The starting design was a 79-residue minibinder that lay with two helices against a largely helical site on its target, a tRNA synthetases class I catalytic domain-containing protein from Papilionoidea. All structures and binding effects described here came from computer prediction, not from experiment.

Target sequence: MGTDMTCRTHLKKLHELLIKFEAEPKLICTQINKWFLIGEDLFKELFQLGISVNWKYSDFREETKINEIVPCFTQNYKWIECFISQYPRKRIDLDLTGSAGDICKVRSGIEVLLEGFRNINNELDKDLENLRELGEVEEFDNCLKLWIETGYRPSFKPGDKPSGVHKDHWWWI

Starting design: MTEEEVEELIQQNKEQQQQTKEEFKQYVEAQRRKRESGDLSAEQDKKFEKKIKQLAERFMQQASETRALRKILRELKKQ

Predicted starting complex, target first:
């Protein structure tokens, strides 16, 4: 299956969210909660993109919209790193039944960024390698593992997971 | 600071993080056991929950310190 209208719709929304996410530093300083919500929506949209191509990333990599999206990722790398490193901390005090679904969607969206956007652009590849090497994703995963292994986050009930979740995304357990 | 000193601090932070994880697990299990046995008042339960959240925050702070040290180590290796 090549690209369809659902995939192109998600790419369009992703681009719009990246533009909002790169909002002026004043937004981060004065409206930090709004910025975290935009970042959450951004990675949820990445999650939906992954679902829309049934995790076959080649189905979206050749879309012309990618040429507009990739520079947004590289220009916003600092803010993406900040979001990934701080998001689990923002979620510590939330109701884990509701927020567990949101953090898992965000984590799946991070995987779409790391794996779905590989080998498109050398500068982006370096940024994605830095996210892996410097530990931002590892520590996100350690927080999820802490909550799951200790029972602090209960397992999802049948029907509480979105349909089409990747089988290897262990955080949906 | 030398590369060796930074590497030792990273290892120390990882050991502390593992200790924090074990303490977190102990408090979560103790809270669960006391809830199941009926031995936990609402006030005591709130104290458990506060401590559990403090340990989660400490775990994440230790992770942030390790990331900062890894960035320093990377810069030292460029020299």
């Amino acid at each position: 299956m090549g690209t369809d209208m659902t995939c192109r719709t998600h790419l369009k929304k992703l681009h719009e969210l990246l533009i909002k996410f790169e909002a002026e530093p004043k937004l981060i300083c004065t409206q930090i909660n709004k910025w975290f919500l935009i970042g959450e929506d951004l990675f949820k949209e990445l999650f939906q993109l992954g679902i829309s191509v049934n995790w076959k990333y080649s189905d979206f990599r050749e879309e012309t919209k990618i040429n507009e999206i990739v520079p947004c990722f590289t220009q916003n790398y600092k803010w993406i790193e900040c979001f990934i490193s701080q998001y689990p901390r923002k979620r510590i005090d939330l109701d884990l039944t509701g927020s567990a679904g949101d953090i898992c969607k965000v984590r799946s969206g991070i995987e779409v960024l790391l794996e779905g956007f590989r080998n498109i652009n050398n500068e982006l590849d370096k940024d994605l390698e830095n996210l892996r090497e410097l530990g931002e994703v590892e520590e996100f995963d350690n927080c999820l593992k802490l909550w799951i292994e200790t029972g602090y986050r209960p397992s999802f009930k049948p029907g509480d997971k979105p349909s089409g979740v990747h089988k290897d995304h262990w955080w949906w357990i | 600071m030398t590369e060796e000193e930074v590497e030792e601090l990273i290892q120390q932070n990882k050991e502390q993080q593992q200790q924090t994880k074990e303490e977190f697990k102990q408090y979560v299990e103790a809270q669960r056991r006391k809830r199941e046995s009926g031995d936990l008042s609402a006030e005591q339960d709130k104290k458990f929950e506060k401590k559990i959240k403090q340990l989660a925050e400490r775990f994440m702070q230790q992770a942030s310190e390790t990331r900062a040290l890894r960035k320093i180590l990377r810069e030292l290796k460029k020299q």

Binder residues Phe24, Phe59 and Met60 covered a mostly nonpolar target patch that included Ile92, Cys143, Leu146, Trp147 and Tyr152. Further along the second helix, binder Arg67, Arg70, Lys71 and Arg74 faced an acidic region around target Leu134. Each round started from the best design so far, which changed only when a mutation improved on it.

The first round examined A56V, and the predicted result was parity with the starting design. Ala56 had only grazed target Ile92, whereas valine rested against it, and binder Lys25 gained a salt bridge to target Glu149. These additions apparently counted for little.

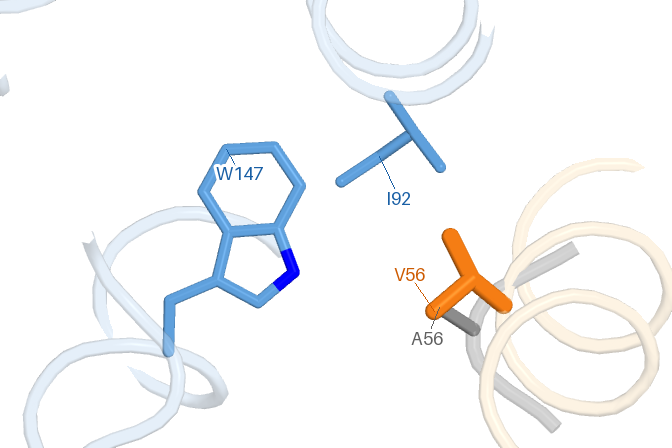
A56V beside target Ile92 and Trp147, with the old side chain gray, the new one orange and target residues blue. Throughout, dashed lines are the polar contacts of just the one model drawn; the text counts only contacts that most of the models share.

The Q17G variant was expected to bind as well as the starting design. Glycine gave up a hydrogen bond to target Glu139, and binder Lys71 lost its salt bridge to target Glu81, suggesting that neither link was essential.

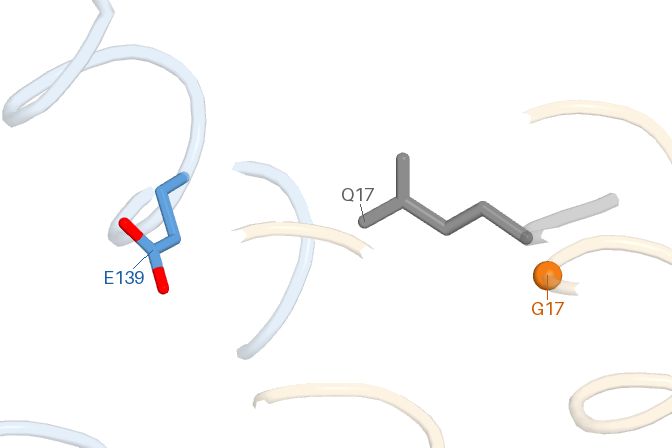
Q17G with target Glu139.

With R70K, the modelled binder performed like the starting design. Lysine kept the positive charge and the salt bridge that arginine had made to target Glu138.

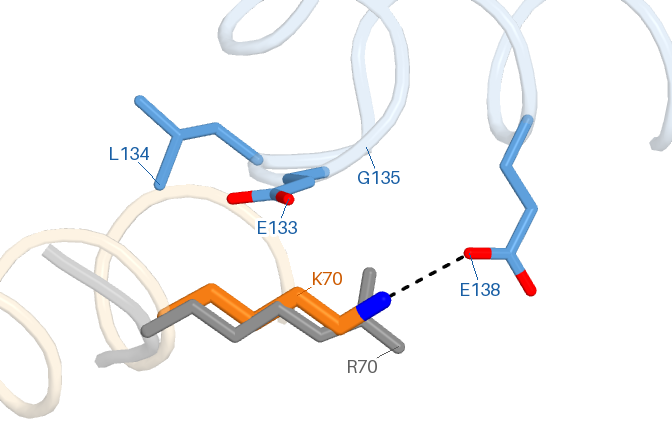
R70K with target Glu133, Leu134, Gly135 and Glu138.

F24W greatly weakened predicted affinity. Phe24 had nestled among target Leu146, Trp147, Thr150 and Tyr152, but the tryptophan variant could not be placed reliably on the target. The larger ring may not have fitted that space.

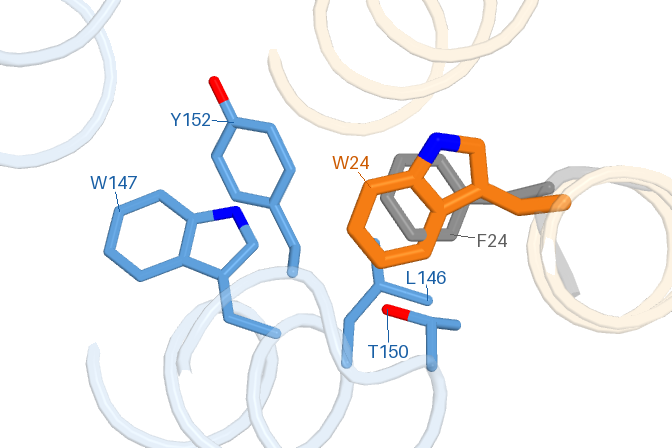
F24W with target Leu146, Trp147, Thr150 and Tyr152.

For K53N, computed binding was level with the starting design. Lysine's contact with target Ile92 was exchanged for a hydrogen bond from asparagine to target Tyr152, seemingly an even trade.

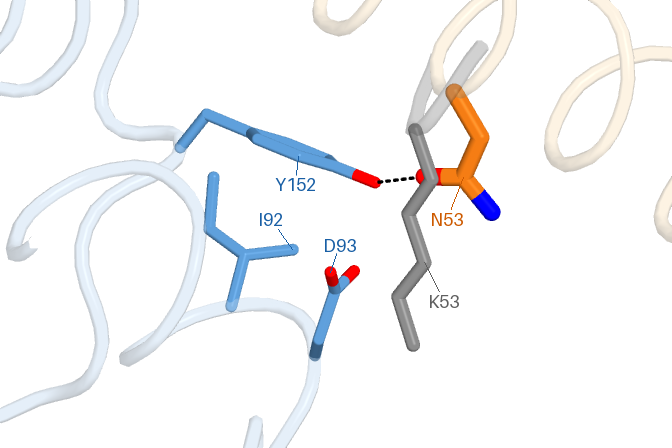
K53N with target Ile92, Asp93 and Tyr152.

The E57D variant was expected to bind about as tightly as the starting design. Although shorter than glutamate, aspartate still lay against target Arg89 and kept the salt bridge.

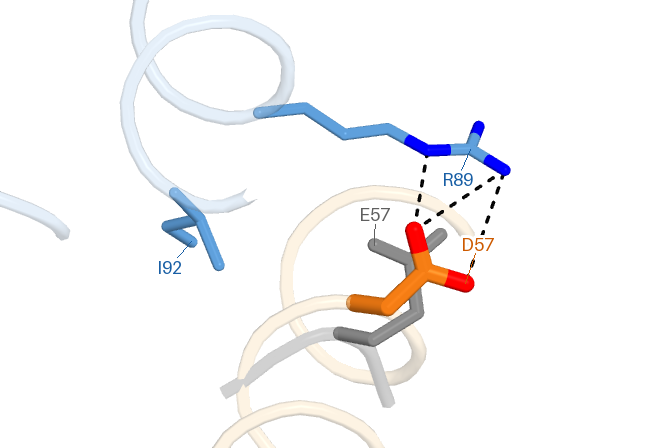
E57D with target Arg89 and Ile92.

With R67E, the binder fell far short of the starting design in the prediction. Arg67 had lain against target Gly135 and Glu136, and the variant had no dependable binding position. Placing a negative charge near target Glu136 and Glu139 probably caused repulsion.

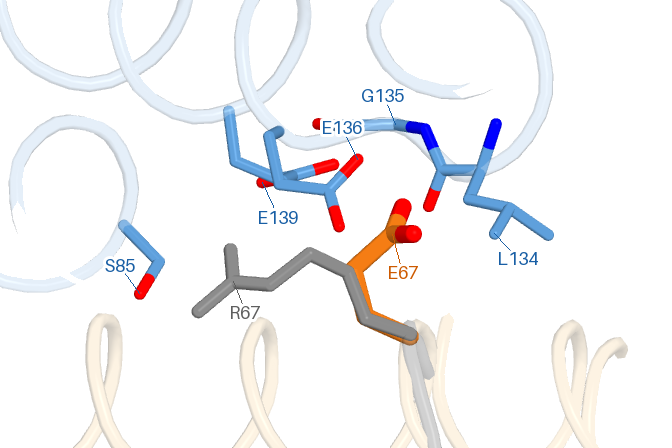
R67E laid onto the earlier design's pose, with target Ser85, Leu134, Gly135, Glu136 and Glu139.

Q61W left predicted affinity about where it was. Glutamine's hydrogen bond to target Arg89 gave way to a glancing contact, and binder Glu57 lost its salt bridge to the same arginine. Polar links to Arg89 therefore appeared dispensable.

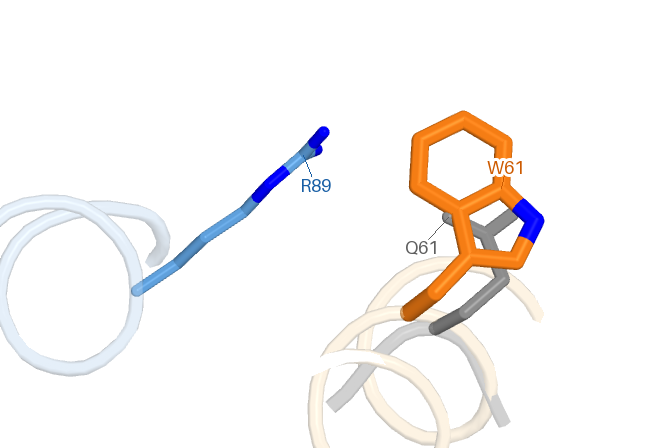
Q61W with target Arg89.

The predicted result for A56E was a large gain over the starting design. Where alanine had hardly reached target Ile92, glutamate hydrogen-bonded to target Trp147, leaned on Tyr152 and formed a salt bridge with Arg153. Binder Lys25 also paired with target Glu149, but it had done so in A56V without benefit. Because valine had made little difference, the gain likely came from a carboxylate long enough to reach the indole NH and the positive charge. A56E was carried forward.

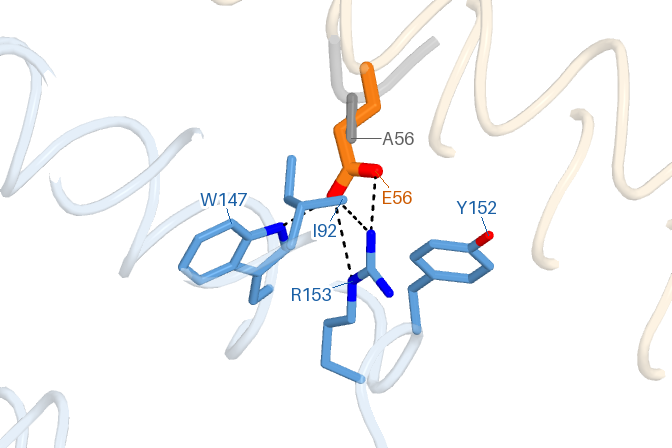
A56E with target Ile92, Trp147, Tyr152 and Arg153.

On that background, the F24Y variant was expected to bind less tightly than the best design so far. Both rings touched target Leu146, Thr150 and Tyr152, so the contacts did not explain the loss. Together with F24W, it suggested a site with little tolerance for anything larger or more polar than phenylalanine.

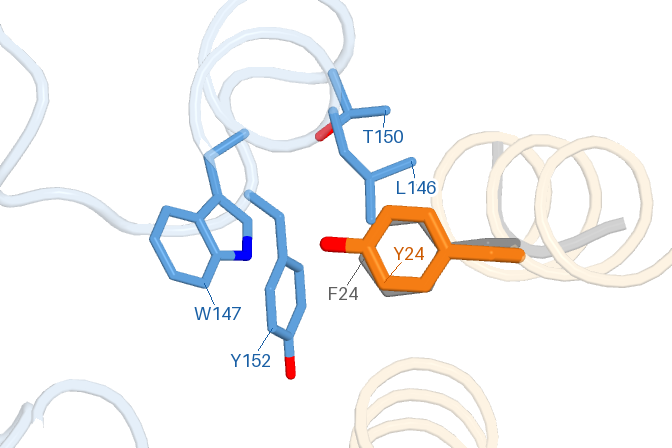
F24Y with target Leu146, Trp147, Thr150 and Tyr152.

With K71M, the modelled binder matched the best design so far. Methionine preserved the contact with target Leu134 and dropped the salt bridge to Glu81, again implying that this ion pair added little.

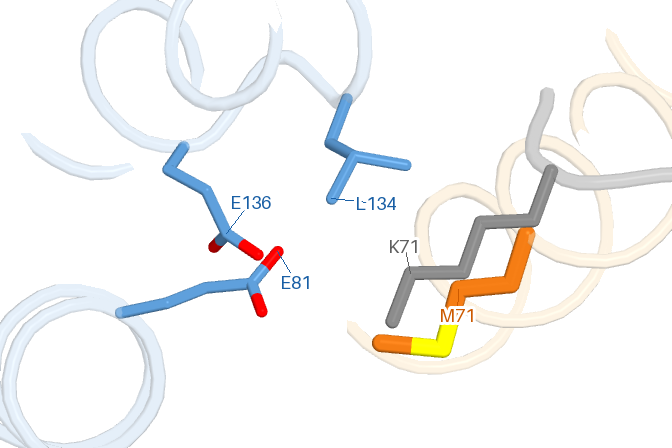
K71M with target Glu81, Leu134 and Glu136.

R70M weakened predicted affinity relative to the best design so far. Methionine stayed against target Leu134 and added Gly135, but lost arginine's salt bridge to Glu138. A flexible nonpolar chain apparently could not make up for that polar link.

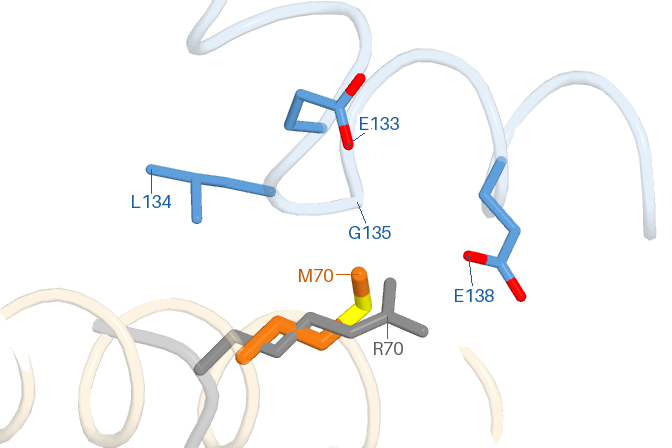
R70M with target Glu133, Leu134, Gly135 and Glu138.

For R70Y, computed binding showed a gain over the best design so far. Tyrosine also gave up the salt bridge and lay on target Leu134 and Gly135, as methionine had, so these contacts alone did not account for the difference. Its flat ring and hydroxyl may have suited this surface better. R70Y was retained alongside A56E.

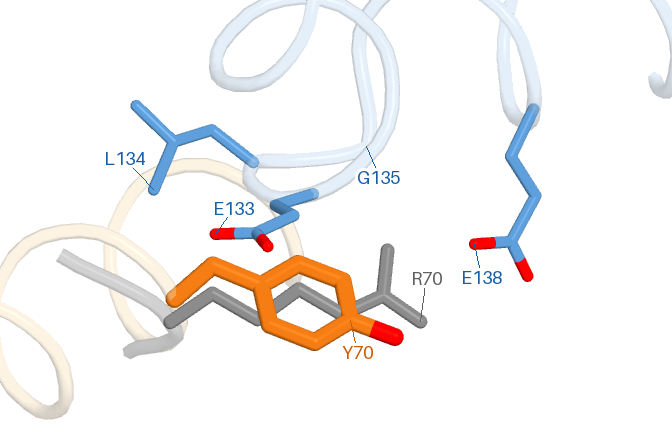
R70Y with target Glu133, Leu134, Gly135 and Glu138.

The K71R variant was expected to bind more tightly than the best design so far. Arginine kept lysine's contacts with target Glu81 and Leu134, adding a salt bridge to Glu136 and a hydrogen bond to the Leu134 backbone. Since lysine and methionine had been equivalent, the benefit probably arose from the guanidinium group's ability to engage several partners at once, rather than from charge alone. The best design so far became A56E/R70Y/K71R.

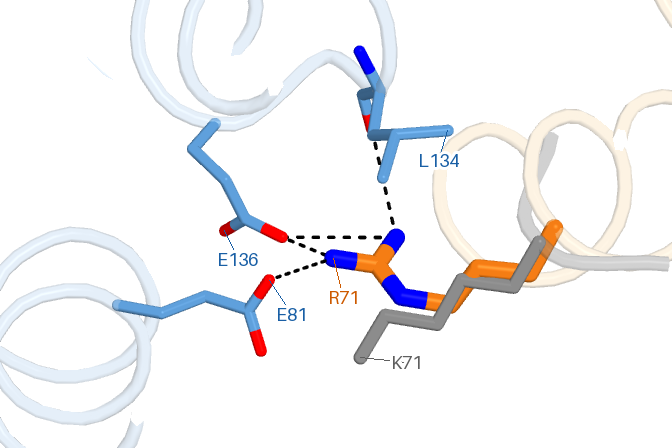
K71R with target Glu81, Leu134 and Glu136.

With Y70I, the binder was predicted to underperform that design by a wide margin. In the A56E/R70Y/K71R model, Tyr70 covered target Leu134 and Gly135 and also hydrogen-bonded to Glu138. Isoleucine kept only the Leu134 contact, and binder Arg67 lost touch with target Ser85. The short, branched side chain seemed unable to replace either the ring or its polar tip.

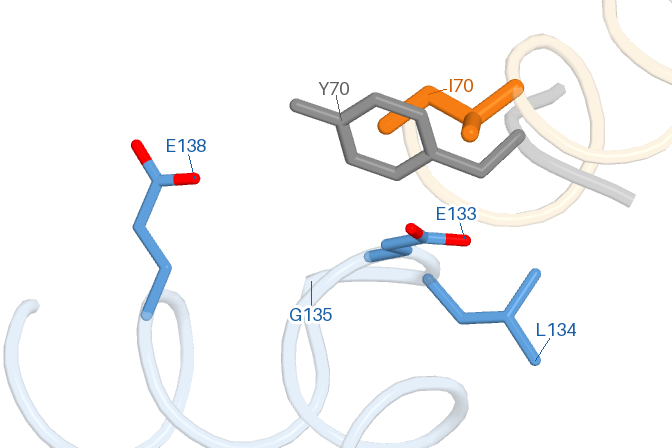
Y70I with target Glu133, Leu134, Gly135 and Glu138.

Y70F sharply reduced predicted affinity compared with the best design so far. Phenylalanine still covered target Leu134 and Gly135 but could not hydrogen-bond to Glu138. As only the hydroxyl had been removed, this pointed to the importance of that bond, consistent with the losses seen for methionine and isoleucine.

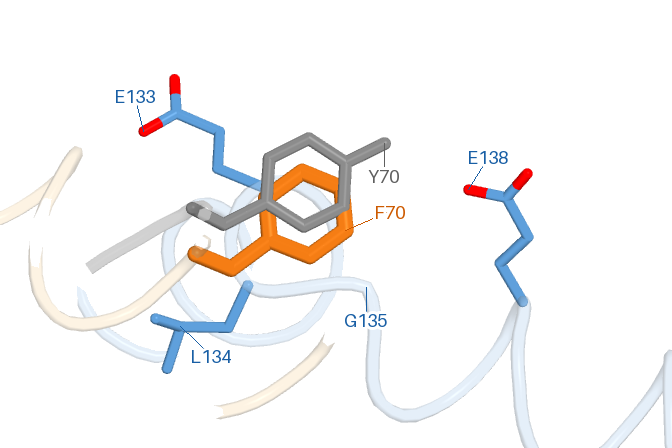
Y70F with target Glu133, Leu134, Gly135 and Glu138.

The best design overall was A56E/R70Y/K71R, which had a confidently modelled interface and was predicted to bind far better than the starting design.

Final design: MTEEEVEELIQQNKEQQQQTKEEFKQYVEAQRRKRESGDLSAEQDKKFEKKIKQLEERFMQQASETRALYRILRELKKQ

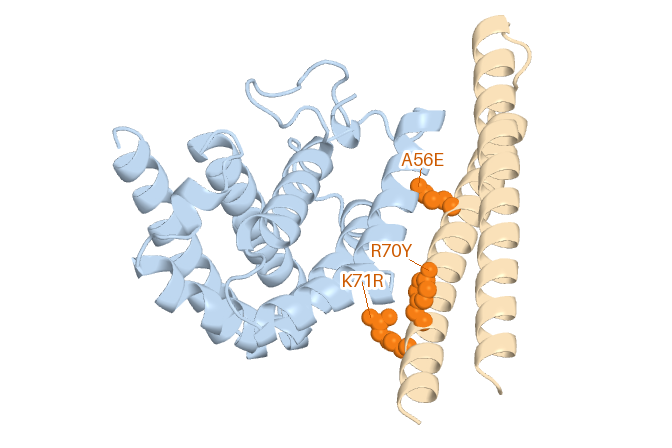
The final complex, with the target pale blue, the binder pale orange and the side chains that differ from the start shown as orange spheres.

For this target, the predictions favored a nonpolar core bordered by well-placed polar groups. In the core, phenylalanine was preferred at binder position 24, against target Leu146, Thr150 and Tyr152. Binder Phe59 and Met60 completed the patch, although neither was varied. Beside them, position 56 favored glutamate, which reached target Trp147 and Arg153.

At the acidic end of the site, the predictions favored keeping arginine at binder position 67 and placing another at 71, near target Glu81 and Glu136. Position 70 appeared to need a hydrogen-bond donor for target Glu138, with tyrosine, which also covered Leu134 and Gly135, ahead of arginine or lysine. Binder positions 17, 53, 57 and 61 each tolerated the one substitution tried. The changes to avoid were tryptophan or tyrosine at 24, a negative charge at 67 and a purely nonpolar side chain at 70.